# Side-chain swaps in a minibinder against a bacterial histidine kinase

A phenylalanine projects from a helix of the target, a bacterial histidine kinase, beside a nonpolar patch bordered by charged residues. A helical minibinder of 65 residues was modelled against this site. All structures and binding effects described here were computed, and none should be taken as an experimental result.

Target sequence: MKKVLIIEDDSFIQEMFAEKFAKYDAITLNARTSAKGEKIAKEEMPDMIILDLVLPDGDGLELLKRLKSNAETKHIKVIVITNMDSKEKMEEALSLGVEDYFIKTNESFMSVVKMIKTYLGLKDAK

Starting binder: MSEHEEFLKTLKELLNDRFDGNPDEDALRELYRAAAEIVEESGEDEEFEDLVYDVFWEFIALYQR

Here is the predicted structure of the unmutated complex.
């Protein structure tokens, strides 16, 4: 069963992802801070991280750098989903090896879900 | 305009008219749950459910701007 760690401060976004991935036979793990997200990533070794760069305890890009430089976590697939509309930050995240970078206002929720489903090879839960 | 399209338009207008700026989180959560209930009562139309999620996503993404 695939595990998806969602690092996002907004509780409604957390709920929407949790509800949708339950239909795809996946487990969601939730972190509303960078520090908690890093702890869960190391402890649970998720198959994918959905990362918002705008977090209450620091820049999510710094978390991304730590995850990608750590031998235990650098293999974890990361998709960035954020309102941080900075070409510089997008290019840096991509250079660190994230699978994709989405600006929330440029994407629909379902387009993001379909991309994640494809990256993980998820099937509908029955 | 279909019944689903009319509902989505009404939901979008309500979000923008009553929750723009600094929305009351409890009221927004009540609206989200009410919308989910209406979707469930419509016979589990997955396409309609997805469109409702998109409406809330769009609102939240803009609010975070």
């Amino acid at each position: 069963m695939k595990k998806v760690l969602i690092i996002e401060d907004d509780s409604f976004i957390q709920e929407m992802f949790a509800e949708k991935f339950a239909k795809y036979d996946a487990i969601t793990l939730n972190a509303r801070t960078s520090a908690k997200g890093e702890k869960i990533a190391k402890e649970e070794m998720p198959d994918m991280i959905i990362l918002d760069l705008v977090l209450p305890d620091g820049d999510g890009l710094e978390l991304l750098k730590r995850l990608k430089s750590n031998a235990e976590t650098k293999h974890i697939k990361v998709i960035v989903i954020t309102n941080m509309d900075s070409k510089e930050k997008m290019e840096e995240a991509l250079s660190l090896g994230v699978e994709d970078y989405f600006i929330k206002t440029n994407e629909s929720f379902m387009s993001v879900v379909k991309m994640i489903k494809t990256y993980l090879g998820l099937k509908d839960a029955k | 305009m279909s019944e689903h399209e009319e509902f989505l338009k009404t939901l979008k207008e309500l979000l923008n008219d009553r929750f723009d700026g600094n929305p009351d989180e409890d009221a927004l959560r009540e609206l989200y749950r009410a919308a989910a209930e209406i979707v469930e009562e419509s016979g589990e139309d997955e396409e309609f459910e997805d469109l409702v999620y998109d409406v809330f996503w769009e609102f939240i993404a803009l609010y975070q701007r």

In the starting model, binder helix 2 lay against target Phe12, while helix 3 reached target Ile13, Met16 and the stretch from Lys104 to Met110. Each step applied several swaps to the current lead, initially this starting design.

## Step 1: E25Q + D54G

Binder Glu25 rested against target Phe12, and Asp54 hydrogen-bonded to the backbone of target Phe109 and Met110. The pair of swaps was predicted to weaken binding and was dropped. Gln25 only grazed the target, Gly54 lost contact, and nearby salt bridges rearranged. Glycine cannot replace those side-chain hydrogen bonds and favors helices poorly, which may explain the loss.

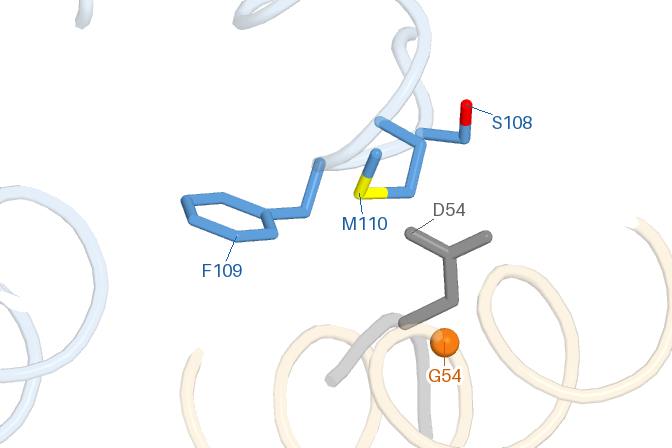
D54G beside target Ser108, Phe109 and Met110, with the old side chain gray, the new one orange and target residues blue. Each close-up shows one of several predicted models, with close polar atoms joined by dashes; the discussion ignores those that don't recur across predictions.

## Step 2: L8V + L31F + R33A + D50N

Of these binder residues, only Asp50 engaged the target, forming a salt bridge with Lys20 and touching Met110. Predicted binding was essentially unchanged, and the lead stood. Asn50 hydrogen-bonded to Lys20 and still touched Met110, suggesting that the charge was dispensable.

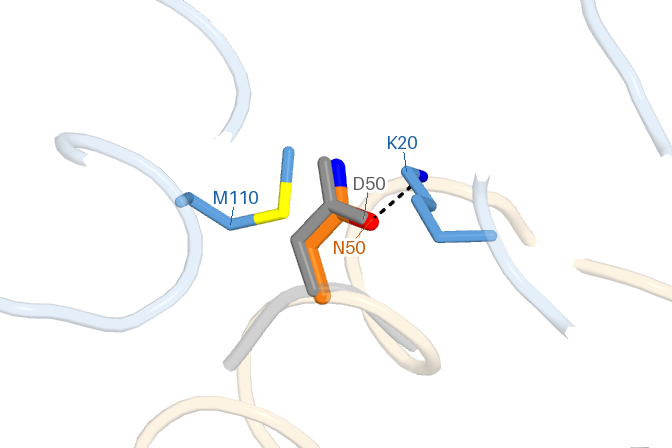
D50N with target Lys20 and Met110.

## Step 3: L28F + R29K + E46Q + A61G

Binder Leu28 and Arg29 flanked target Phe12, with Arg29 also bonding to Ser11 and Glu15. Glu46 paired with target Lys20, and Ala61 met target Asn83, Lys104 and Thr105. Predicted binding was reduced, so the swaps were discarded. Phe28 still reached Phe12, but Lys29 retained only a contact with Glu15, Gln46 lost the salt bridge, and Gly61 made only marginal contact. These losses probably acted together.

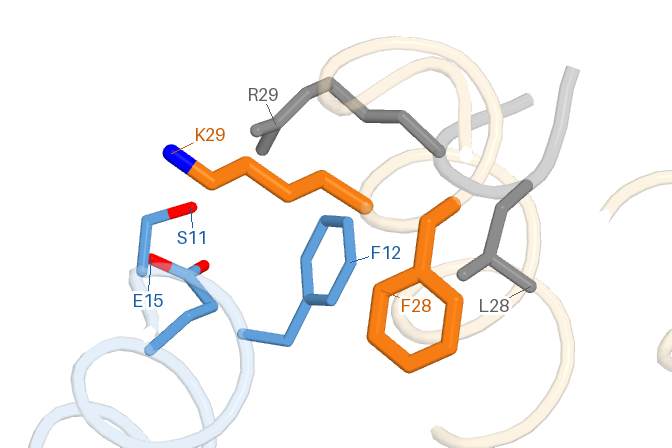
R29K and L28F with target Ser11, Phe12 and Glu15.

## Step 4: R29K + E49Q + D50S + Y53N

Besides the Arg29 contacts, this set involved the salt bridges from binder Glu49 and Asp50 to target Lys23 and Lys20, and Tyr53, which touched target Met16, Glu19 and Phe109. Predicted binding stayed about level, and nothing was kept. Both bridges disappeared and Asn53 touched only Phe109, but Lys29 held Ser11, Phe12 and Glu15. Binder Phe56 gained contact with Phe12 and Met16, perhaps compensating.

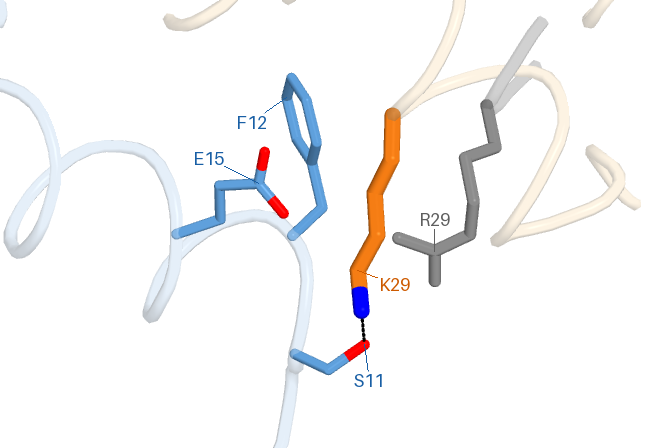
R29K with target Ser11, Phe12 and Glu15.

## Step 5: Y32F + A36K + A61T + R65Q

Binder Tyr32 covered target Phe12 and Met16 and hydrogen-bonded to Glu19, while Ala36 made no lasting contact. Ala61 and Arg65 both lay against target Asn83 and Thr105. The combination was predicted to strengthen binding and became the current lead.

Phe32 preserved the ring contacts, and Lys36 formed a salt bridge with Glu19, plausibly a better partner for that carboxylate than the lost hydroxyl. Thr61 kept the backbone hydrogen bond to Asn83, and Gln65 added a hydrogen bond to Thr105. No swap could be credited individually.

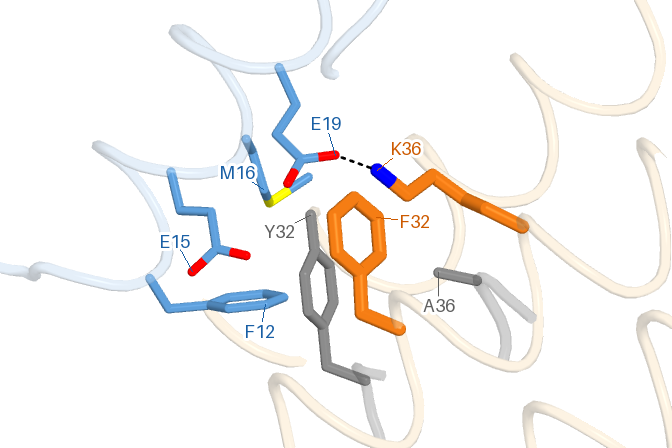
Y32F and A36K with target Phe12, Glu15, Met16 and Glu19.

## Step 6: Y53F + D54N

Binder Tyr53 now lay across target Met16, Lys20 and Phe109, beside the backbone bonds made by Asp54. There was no clear change in predicted binding, and the lead was retained. Phe53 and Asn54 reproduced those contacts, so neither the hydroxyl nor the charge appeared necessary.

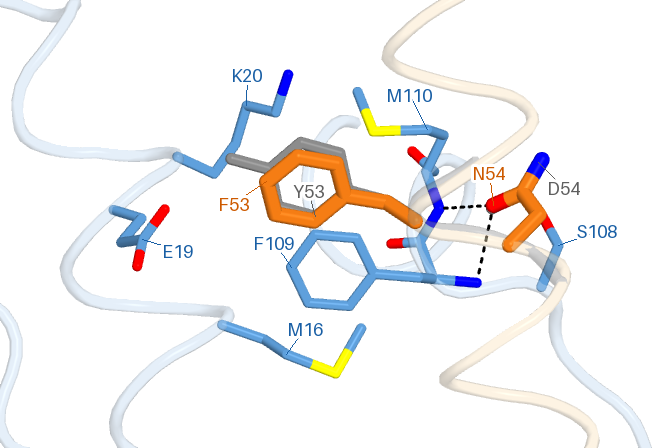
Y53F and D54N with target Met16, Glu19, Lys20 and Ser108 to Met110.

## Step 7: E46F + W57L

Binder Glu46 paired with target Lys20. Trp57 sat among target Ile13, Phe17, Lys104, Ser108 and Phe109, hydrogen-bonding to the backbone of Lys104 and Glu107. Predicted binding fell sharply, and the variant was rejected. It could not be placed reliably on the target, so its contacts were unknown. Leucine lacks the indole's bulk and hydrogen-bond donor, making W57L the likelier cause, though it was not tested alone.

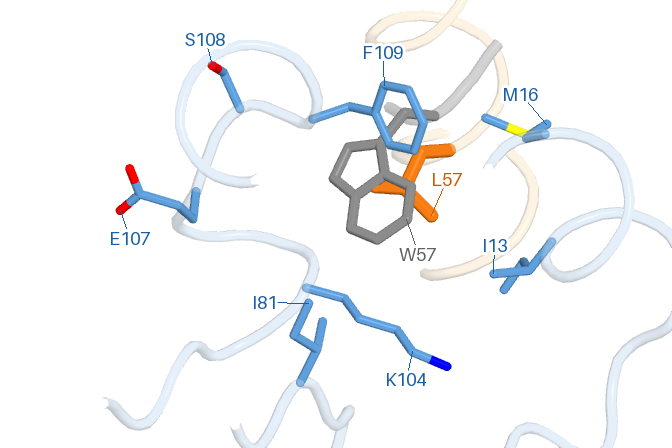
W57L with target Ile13, Met16, Ile81, Lys104 and Glu107 to Phe109.

## Step 8: E25Y + D54N

Binder Glu25 hydrogen-bonded to target Ser11 but sat near the like-charged Asp10, and Asp54 held the target backbone at Phe109 and Met110. Predicted binding improved, and both swaps were carried forward. Tyr25 hydrogen-bonded to Asp10 and leaned against it and Phe12, while Asn54 kept the backbone bonds. Since D54N had accompanied no gain in step 6, replacing repulsion with a hydrogen bond at position 25 was the more plausible source.

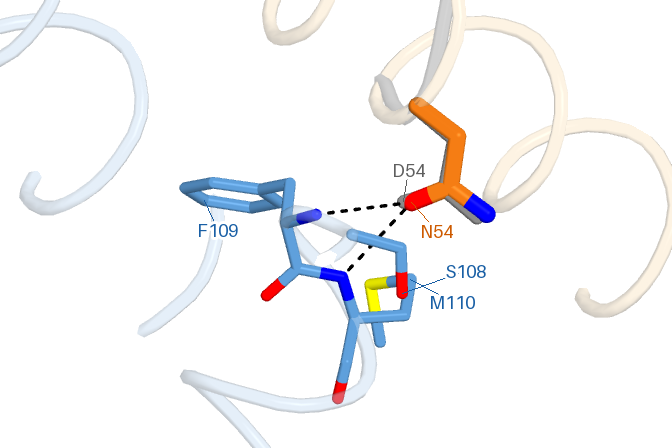
D54N with target Ser108, Phe109 and Met110.

## Step 9: E3D + Y53F

Binder Glu3 lay away from the interface, and Tyr53 touched target Met16, Lys20 and Phe109. The swaps left predicted binding about the same and were not adopted. Phe53 again matched the tyrosine's contacts, and the bridge from binder Glu46 to Lys20 lapsed without evident cost.

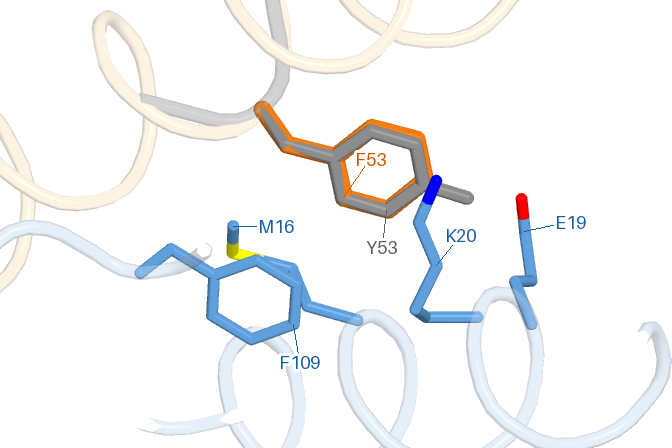
Y53F with target Met16, Glu19, Lys20 and Phe109.

## Step 10: H4K + L62K

Binder His4 had no target partner, and Leu62 touched target Thr105. With predicted binding unchanged, the lead stayed. Lys62 only brushed Thr105, suggesting that this peripheral contact mattered little.

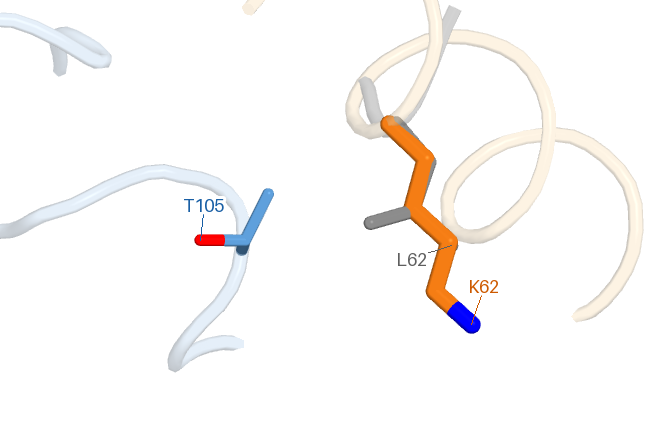
L62K with target Thr105.

## Step 11: D45V + D50L + F56P

Binder Asp45 sat in a loop clear of the target, Asp50 met target Lys20 and Met110, and Phe56 touched target Phe12. These swaps were predicted to weaken binding severely and were abandoned. No dependable bound arrangement emerged. Proline probably disrupted helix 3 immediately before Trp57, although a nonpolar Leu50 beside Lys20 could have contributed.

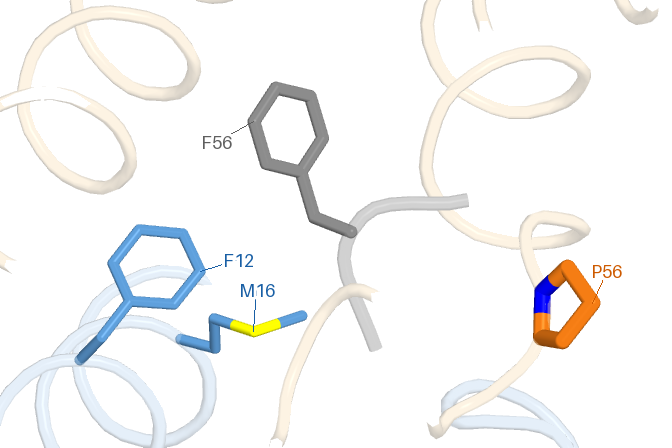
F56P with target Phe12 and Met16, the variant superimposed on the lead's pose.

## Step 12: L28A + F32D + I60V + Q65K

Binder Leu28, Phe32 and Ile60 surrounded target Phe12, with Phe32 also covering Met16 and Ile60 reaching Ile13. Gln65 skimmed target Asn83 and Thr105. Predicted binding was greatly reduced, and the set was discarded. Ala28, Asp32 and Val60 still touched Phe12, but Asp32 lost Met16 and brought negative charge near target Glu19. Lys65 disengaged, and binder Tyr25 lost its bond to Asp10. Thinner nonpolar cover together with repulsion was the likely explanation.

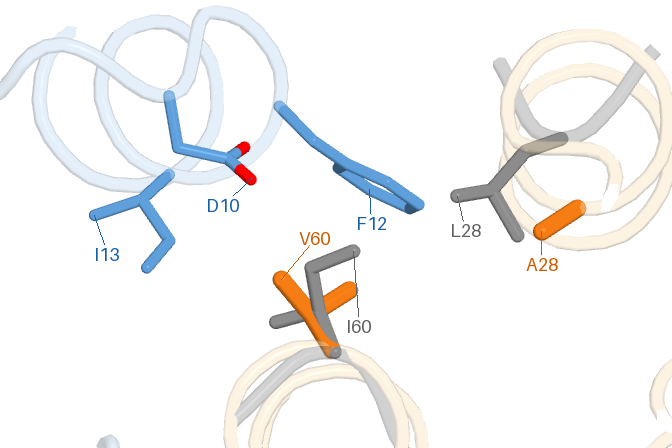
I60V and L28A with target Asp10, Phe12 and Ile13.

## Step 13: L14I + D17E + F48H

None of these binder residues contacted the target consistently. Predicted binding showed no real shift, and the swaps were not kept. The replacements likewise stayed out of the interface.

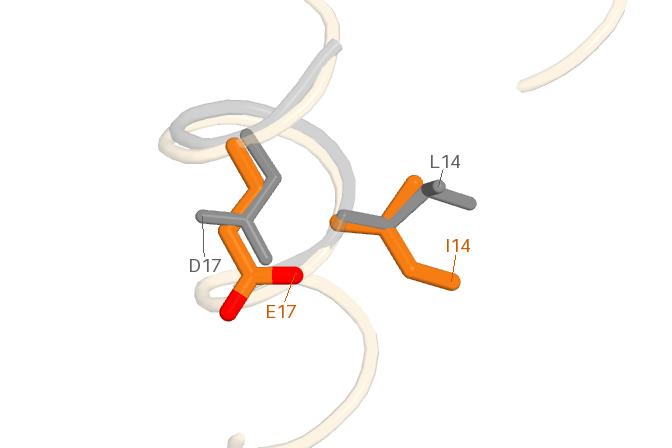
L14I and D17E, with no target residue near enough to draw.

## Step 14: R33A + E40R + D45A + Y53H

Binder Arg33 formed a salt bridge with target Glu15, Tyr53 touched target Met16, Lys20 and Phe109, and Glu40 and Asp45 had no partners. The lead remained, as predicted binding was about equal. Ala33 lost the bridge and Arg40 approached the like-charged target Lys23, apparently at little cost. His53 preserved the ring contacts.

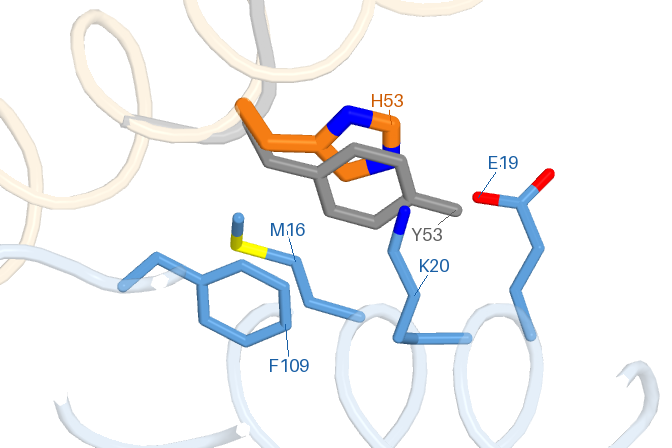
Y53H with target Met16, Glu19, Lys20 and Phe109.

## Step 15: P23I + E49V + Y53F

Binder Pro23 lay in a loop off the interface, Glu49 paired with target Lys23, and Tyr53 kept its place on target Met16, Lys20 and Phe109. Together the swaps were predicted to strengthen binding, giving a new lead. Phe53 added contact with target Glu19, while Ile23 and Val49 had no lasting partners. Y53F had brought no gain in steps 6 and 9, and the contacts did not explain this improvement.

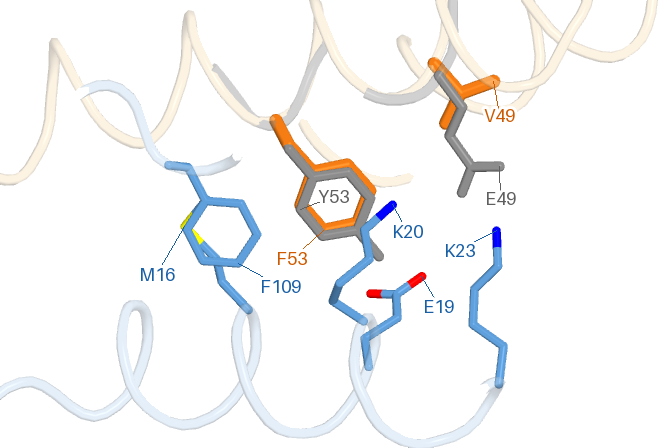
Y53F and E49V with target Met16, Glu19, Lys20, Lys23 and Phe109.

## Step 16: L31V + F48H + L62K

Binder Leu31 and Phe48 lay outside the interface, and Leu62 touched target Thr105. Predicted binding held steady, and the lead was kept. Only the Thr105 contact loosened, as in step 10.

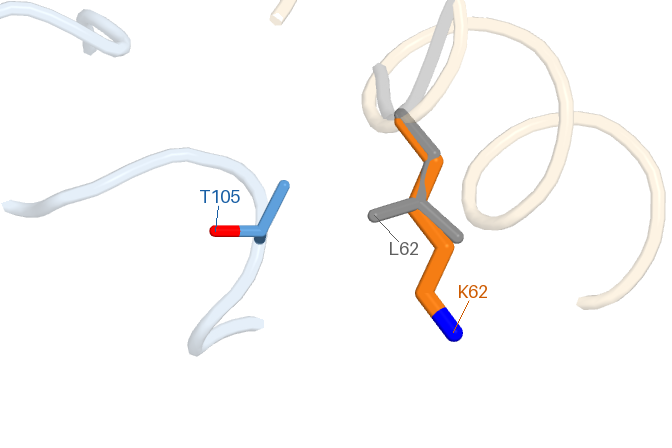
L62K beside target Thr105.

## Step 17: E44D + D45S + L62K

Binder loop residues Glu44 and Asp45 had no target partners, unlike Leu62 at Thr105. This variant left predicted binding essentially unchanged and was not adopted. The loop stayed clear of the target, and Lys62 again made only a glancing contact.

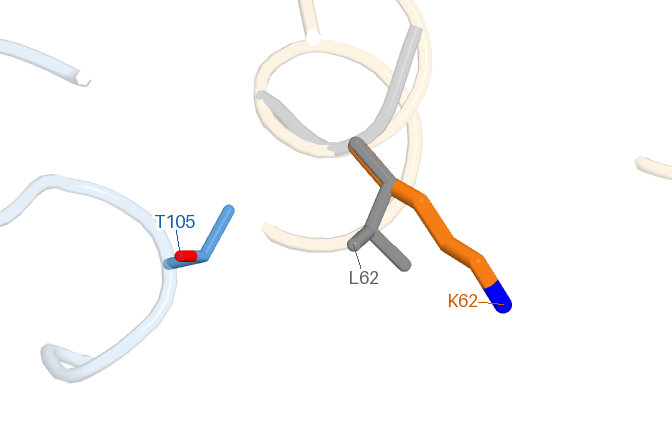
L62K next to target Thr105.

## The resulting design

The best design came from step 15 and carried P23I + E25Y + Y32F + A36K + E49V + Y53F + D54N + A61T + R65Q. Its modelled interface was confident, and its predicted binding was far stronger than that of the starting design.

Final binder: MSEHEEFLKTLKELLNDRFDGNIDYDALRELFRAAKEIVEESGEDEEFVDLVFNVFWEFITLYQQ

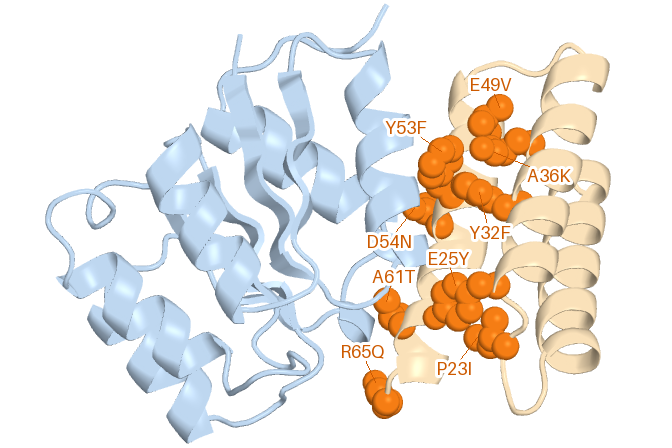
The final complex, with the target pale blue, the binder pale orange and side chains that differ from the start as orange spheres.

## What the predictions favored at this site

The predictions favored tryptophan at binder position 57, set among target Ile13, Phe17, Lys104 and Phe109, and bulky nonpolar side chains at 28, 32, 56 and 60 around target Phe12. Position 54 suited Asp or Asn, bonded to the target backbone at Phe109 and Met110. Position 53 tolerated several side chains, with rings best preserving its contacts.

Around this core, the favored designs matched binder Tyr25 to target Asp10, Arg29 to Ser11 and Glu15, Lys36 to Glu19, Thr61 to Asn83 and Gln65 to Thr105. Salt bridges to target Lys20 and Lys23 appeared dispensable.

Although always tested alongside other swaps, the features to avoid in the predictions were a smaller residue at binder position 57, glycine or proline along the contact face of helix 3, thinner cover over target Phe12, and acidic side chains facing target Asp10 or Glu19.